The binder covers a largely hydrophobic patch on a DUF2442 domain-containing protein from Streptomyces, where strands, short helical segments and loops meet inside a rim of charged residues. The binder is a nanobody, examined as a ranked series of mutants, each compared with the parent, the best design up to that point. All structures and effects on binding are computational judgments of a modelled interface, and none is measured.

Target sequence: MEHAPILVQRISPAGGRRVVIRIRGVDTVLGVAFSDADLIEFLRRIEIPDPDELVLGDSEVIAWQGGRPHQYE

Starting nanobody: EVQVVESGGGLVQPGGSLRLSCAASGFSKTSYVVIIGWYRQAPGNQHERVAIIFALGSTDYPDSVKGRFTISRDNAKNTGYLQMNSLKSEDTAVYYCATLQIFQSHKAAVYWGQGTQVTVSS

Predicted complex (target, then binder):
Amino acid sequence: MEHAPILVQRISPAGGRRVVIRIRGVDTVLGVAFSDADLIEFLRRIEIPDPDELVLGDSEVIAWQGGRPHQYE
Amino acid sequence: EVQVVESGGGLVQPGGSLRLSCAASGFSKTSYVVIIGWYRQAPGNQHERVAIIFALGSTDYPDSVKGRFTISRDNAKNTGYLQMNSLKSEDTAVYYCATLQIFQSHKAAVYWGQGTQVTVSS
């Protein structure tokens, strides 16, 4: 069972983190987040319900790949 | 028990068209279908995204199919469609429909069908 279809990738050298959705091993880029507010907005745009609760509540559907959660630089 | 079923595959000549359907059934009324997507896999290859449609109707296509394939969805029926025009031999693959669903419990699930074979042969 996949636990985390929403992936927040490692912090880039220029700052920010690429946010992708992974389905069947294939990534679809939602954008580059520089804050929790950016991440919440990406999820809101694709109509994920209660995106602020998912992000701020450390929901297991979001995997932070490298760096710490909520850190963007 | 959620089920995703693809239909509409078959054998077609180059330049031809097919329309694939993706029906989701048995889903919980406590889930929201965020994404309907079509993915394909030819033997020996990894899965390739073919088309994605979001709940509000925005879409995403790779360059390899852009202008030839069109995804659509009927949210009332939780059904997705893929219109494939101007088919080429390199489009030959098993096509899978996938849905990403978010539940009121804030859990997520991805559901796949068993796939439908599309063969483009001269």

Numbering is sequential along each chain and follows no antibody scheme. Mutations are always in the binder. At the start, CDR1 and CDR2 meet around target I46 and E47, framework residues lie against target I23, R24 and V26, and CDR3 spans from target P5 to L54.

The first mutant is Y32A/L56I. Y32 in CDR1 hydrogen-bonds to target E47, and both it and L56 in CDR2 rest against that glutamate. Checked in silico, the pair looks like a wash, and the parent stays. A32 has no steady contact, while I56 still meets target E47, so the tyrosine's hydrogen bond appears dispensable.

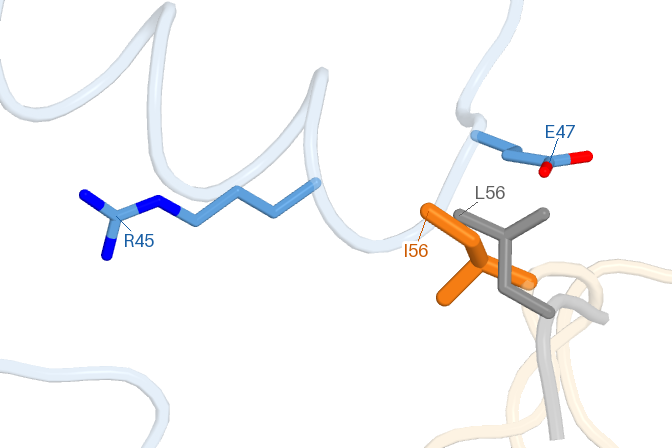
L56I, with the old side chain in gray, the new one in orange, and target R45 and E47 in blue. Dashes in these pictures mark polar contacts in a single prediction; the text follows the consensus of the predictions, so the two can differ.

L56S alone replaces the leucine lying against target E47. Compared with the parent, predicted binding is stronger, and the mutation is carried forward. S56 touches target I46 as well as E47. Binder H106 gains a hydrogen bond to target E53, while binder A55 eases away from target E47. A small polar residue probably suits this charged edge better than a hydrophobic one.

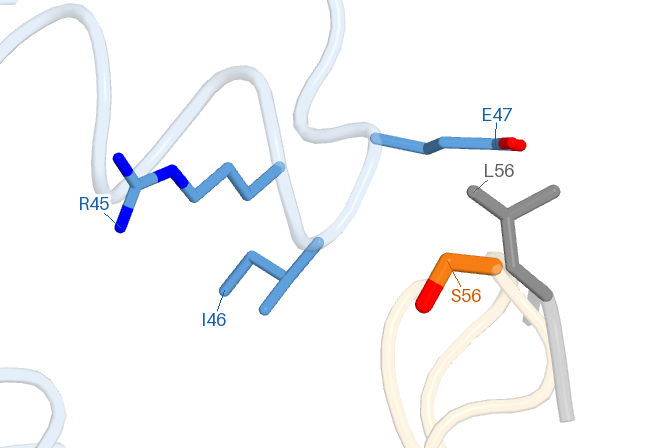
L56S beside target R45, I46 and E47.

A55G/S56L changes two CDR2 neighbors: A55 only grazes target I46 and E47, while S56 sits against both. The computed result is a setback. G55 remains marginal, L56 keeps only target E47, and CDR3 loses contacts with target I48, E53 and S59. Reversing the favorable serine mutation could account for this, and the glycine's share is unknown.

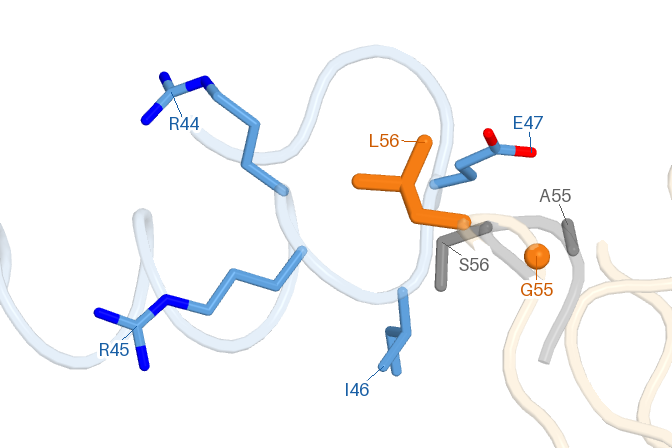
S56L and A55G beside target R44, R45, I46 and E47.

F103T/V110E alters CDR3, where F103 has no steady contact and V110 just brushes target I23. The predicted verdict is stabilizing for binding, and this mutant becomes the parent. T103 is also out of contact, but E110 lies along target I23 and hydrogen-bonds to the backbone of target R24. Binder S56 gains a bond to the backbone of target R45, and binder D60 meets target T28, although binder H106 loses its bonds to target E53 and S59. Glutamate's longer reach is a plausible cause, but neither mutation is tested alone.

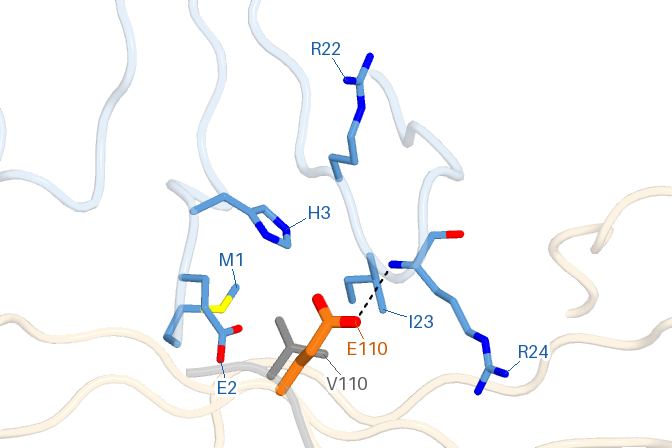
V110E with target M1 to H3 and R22 to R24.

S56R/I102V replaces the serine that contacts target R45, I46 and E47 and shortens the CDR3 isoleucine covering target I48 and P49. Modelled binding drops. R56 forms a salt bridge with target E47 but gives up the serine's other contacts, and V102 reaches only target P49. The new charge pair apparently cannot offset the lost fit at one or both sites.

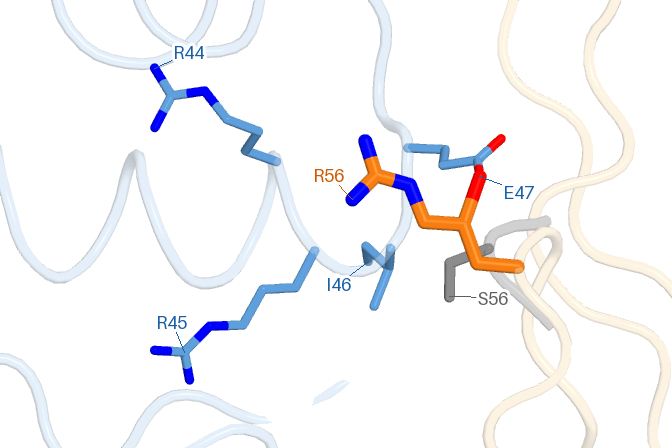
S56R beside target R44, R45, I46 and E47.

In I52L/L100D, the original I52 of CDR2 leans on target T28, and L100 of CDR3 on target P5. Should the binder carry both mutations, its affinity is expected to fall sharply. Both contacts persist, and D100 even adds a hydrogen bond to target H3, so the contacts alone do not explain the loss. Placing a charge on the hydrophobic patch may carry a heavy desolvation cost.

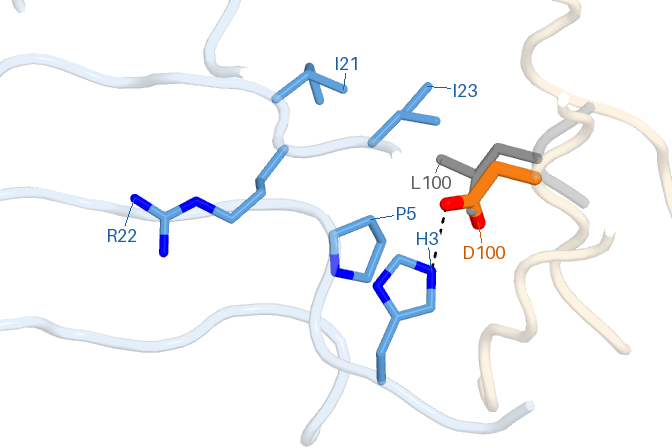
L100D among target H3, P5, I21, R22 and I23.

K107R exchanges a CDR3 lysine that forms a salt bridge with target E60. In silico it looks like an even trade, and the lysine stays. R107 loses the bridge and only skims target V61, which suggests that this charge pair contributes little.

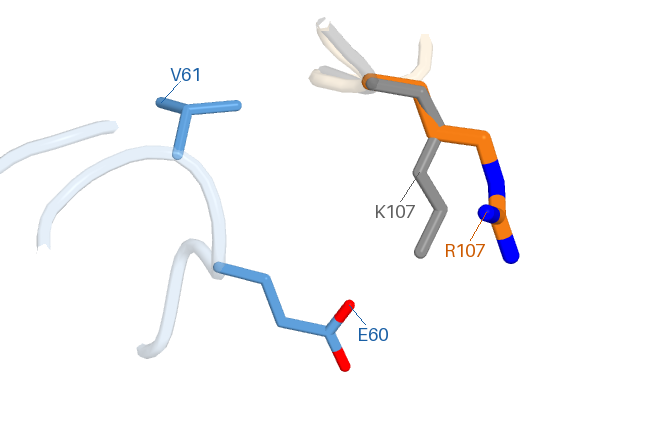
K107R near target E60 and V61.

F54L/A109K changes the CDR2 phenylalanine spanning target L30 and I46, along with a CDR3 alanine that has no steady contact. Against the parent, predicted binding is weaker. L54 retains only target I46, and K109 stays off the target. Contacts shift elsewhere, with the framework losing some packing on target I23 and R24. Leucine is probably too small to replace the ring, although an effect of the lysine cannot be excluded.

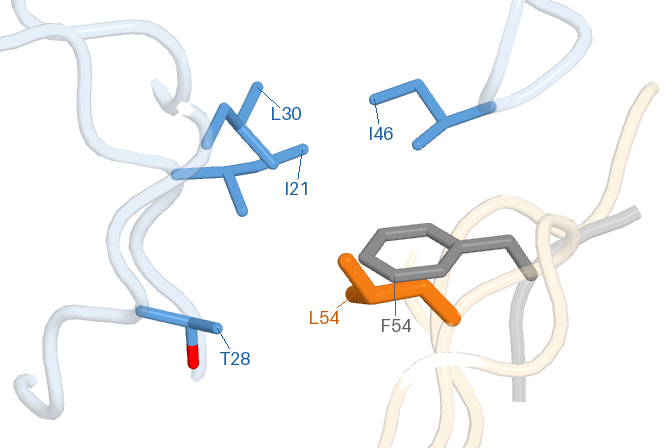
F54L among target I21, T28, L30 and I46.

A108Y/E110Y puts two tyrosines into CDR3. A108 nestles against target P5 and V61, and E110 engages target I23 and the R24 backbone. The computed result is a neutral change, and neither is kept. Y108 spreads over more of the target and bonds to its backbone at H3 and A4, while Y110 covers target P5 and I23 and bonds to the backbone of target R22. There seems to be room here, but a broader footprint brings no net gain.

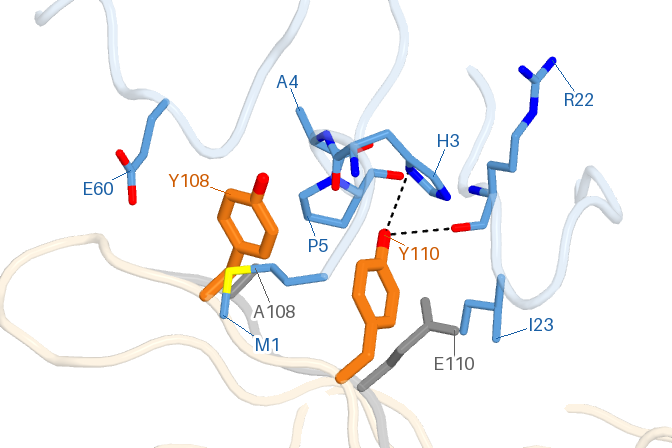
A108Y and E110Y with target H3, A4, P5, R22, I23 and E60.

S56K/A98F replaces the serine that contacts target R45, I46 and E47, together with a CDR3 alanine that scarcely reaches target I23. The modelled verdict is destabilizing for binding. K56 touches only target E47. F98 presses on target I23, while binder E110 loses its hold on target I23 and R24. The ring may crowd the glutamate out, and lysine may fit position 56 poorly, as arginine seems to.

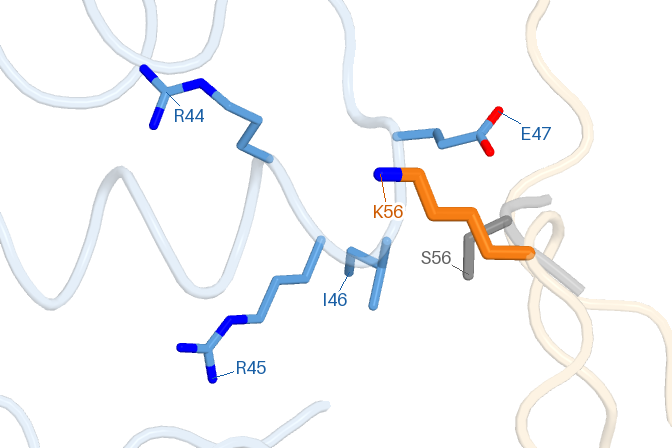
S56K beside target R44, R45, I46 and E47.

Y32W enlarges the CDR1 tyrosine, which in this parent rests on target P49. Predicted binding stays level, and the parent is retained. W32 keeps that contact and adds a hydrogen bond to the backbone of target E47. Once again, a bond from this position appears to be worth little.

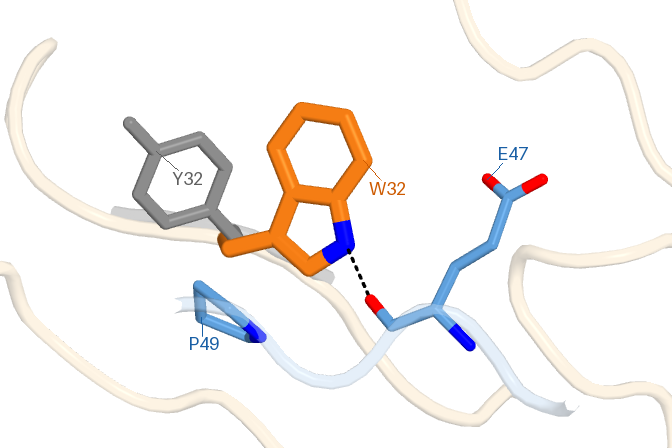
Y32W near target E47 and P49.

H106L replaces a CDR3 histidine that hydrogen-bonds to target D50 and lies against the helical target residues E53 and L54. With leucine here, affinity is expected to hold steady, and the mutation is not adopted. L106 preserves the packing without the bond, so covering the helix may matter more than the polar contact.

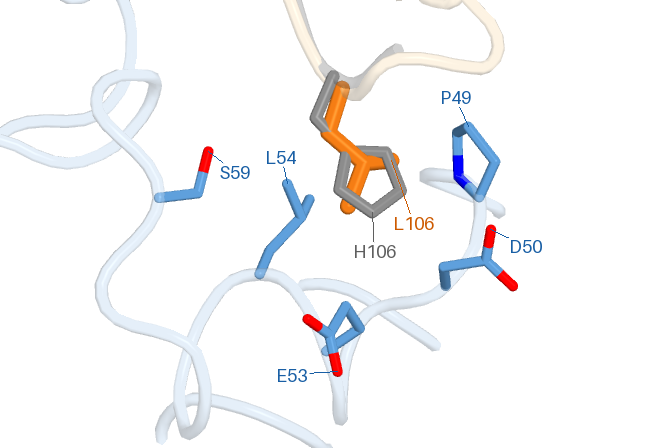
H106L with target P49, D50, E53, L54 and S59.

L100F/E110F changes the leucine on target P5 and the glutamate that engages target I23 and the R24 backbone. Checked in silico, it looks like a large downgrade. Both rings meet target P5, and F110 keeps target I23 but loses the backbone bond. Since a tyrosine at 110 is tolerated in A108Y/E110Y, crowding at 100 or the missing polar group at 110 is a likelier cause than ring size at 110.

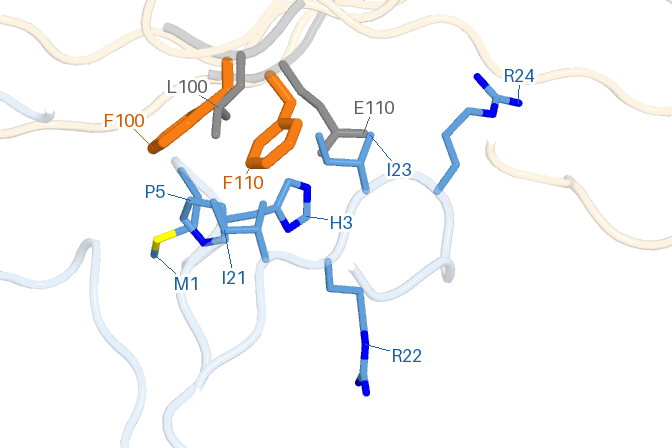
E110F and L100F with target H3, P5 and I21 to R24.

I52H/H106N replaces the isoleucine on target T28 and the histidine contacting target D50, E53 and L54. Relative to the parent, predicted binding is far weaker. H52 makes only glancing contact with target I23 and T28. N106 keeps target L54 and gains a backbone hydrogen bond with target S59, while binder I102 lifts off target P49. Poorer packing at either mutated site could be responsible.

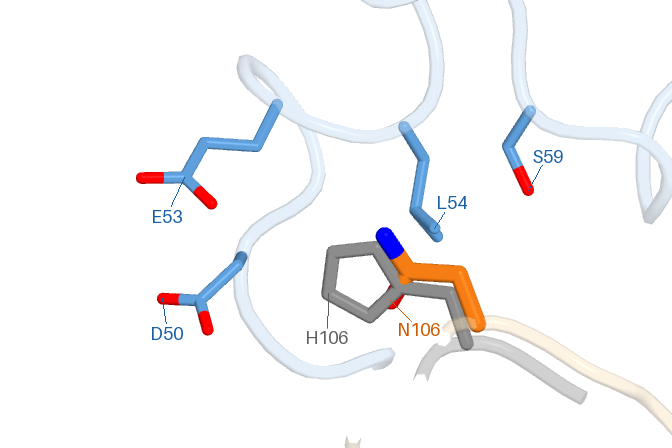
H106N with target D50, E53, L54 and S59.

F54W/L100P alters the phenylalanine on target L30 and I46 and the leucine on target P5. The computed result is a major setback. W54 extends its contacts to target I21 and T28, P100 meets target I23 instead of P5, and binder S56 loses its contacts with target R45 and I46. Proline may distort CDR3, or the larger ring may displace CDR2.

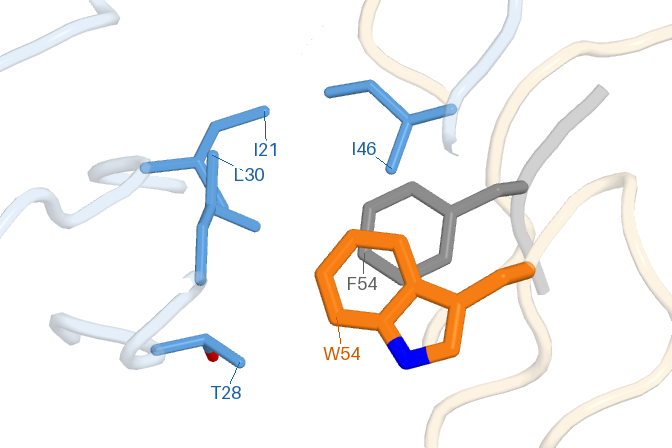
F54W among target I21, T28, L30 and I46.

K29F/Y32G changes CDR1, where K29 has no steady contact and Y32 rests on target P49. The predicted verdict is strongly stabilizing for binding, and this mutant becomes the parent. F29 stays off the target and G32 hardly reaches it, but binder V33 now settles onto target E47, I48 and P49. Binder V34 loses target I48, and binder R49 and S56 lose bonds to the target backbone. Glycine may let the loop adopt a better-fitting shape, something the earlier alanine mutant gives no sign of, although F29 could also contribute.

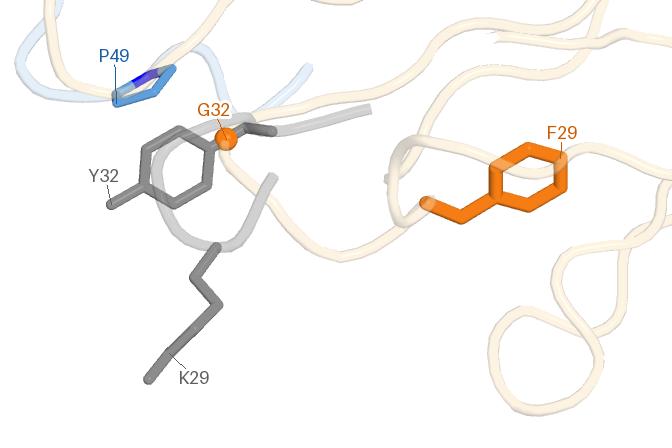
Y32G and K29F with target P49.

S56D/Q104R replaces a serine now only lightly in contact with target R45 and E47, and a CDR3 glutamine resting on target P49. Modelled binding stays level, and the parent stands. D56 sits against target R45 and E47, and R104 keeps target P49. This is consistent with position 56 accepting short polar side chains.

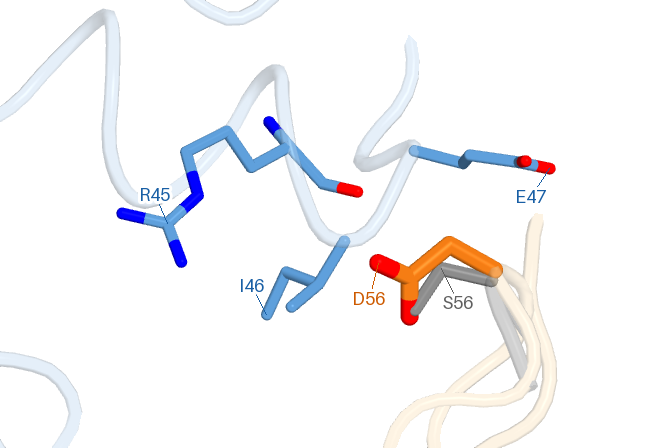
S56D beside target R45, I46 and E47.

The best design overall carries K29F/Y32G/L56S/F103T/V110E. It is predicted to bind far better than the start, and its interface is modelled with confidence.

Final nanobody: EVQVVESGGGLVQPGGSLRLSCAASGFSFTSGVVIIGWYRQAPGNQHERVAIIFASGSTDYPDSVKGRFTISRDNAKNTGYLQMNSLKSEDTAVYYCATLQITQSHKAAEYWGQGTQVTVSS

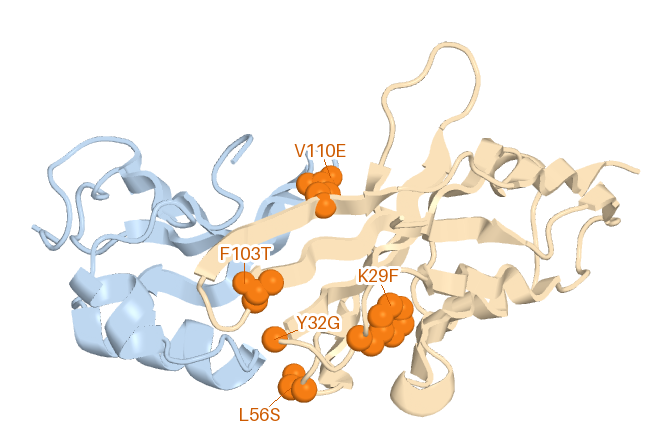
The final complex, with the target in pale blue, the binder in pale orange and side chains that differ from the start as orange spheres.

The predictions favor a binder that covers this target's hydrophobic patch with closely fitted nonpolar side chains: L100 on target P5 and I23, F54 across target L30 and I46, I52 on target T28, and I102 on target I48. Binder I35, Y39, H47, Y96 and W112 complete the surface around target I23 and R24, but are untested. At the rim, the predictions favor a small polar residue at 56, a side chain at 110 that can both lie along target I23 and hydrogen-bond to the nearby backbone, and histidine or leucine at 106 against the helix. They also favor a CDR1 that brings V33 onto target E47 to P49, as seen with F29 and G32 together.

The changes to avoid, all inferred from paired mutations, are a charge, an aromatic ring or proline at 100, replacement of I52 or F54, and long basic residues at 56. An added hydrogen bond, salt bridge or wider footprint does not by itself signal stronger predicted binding.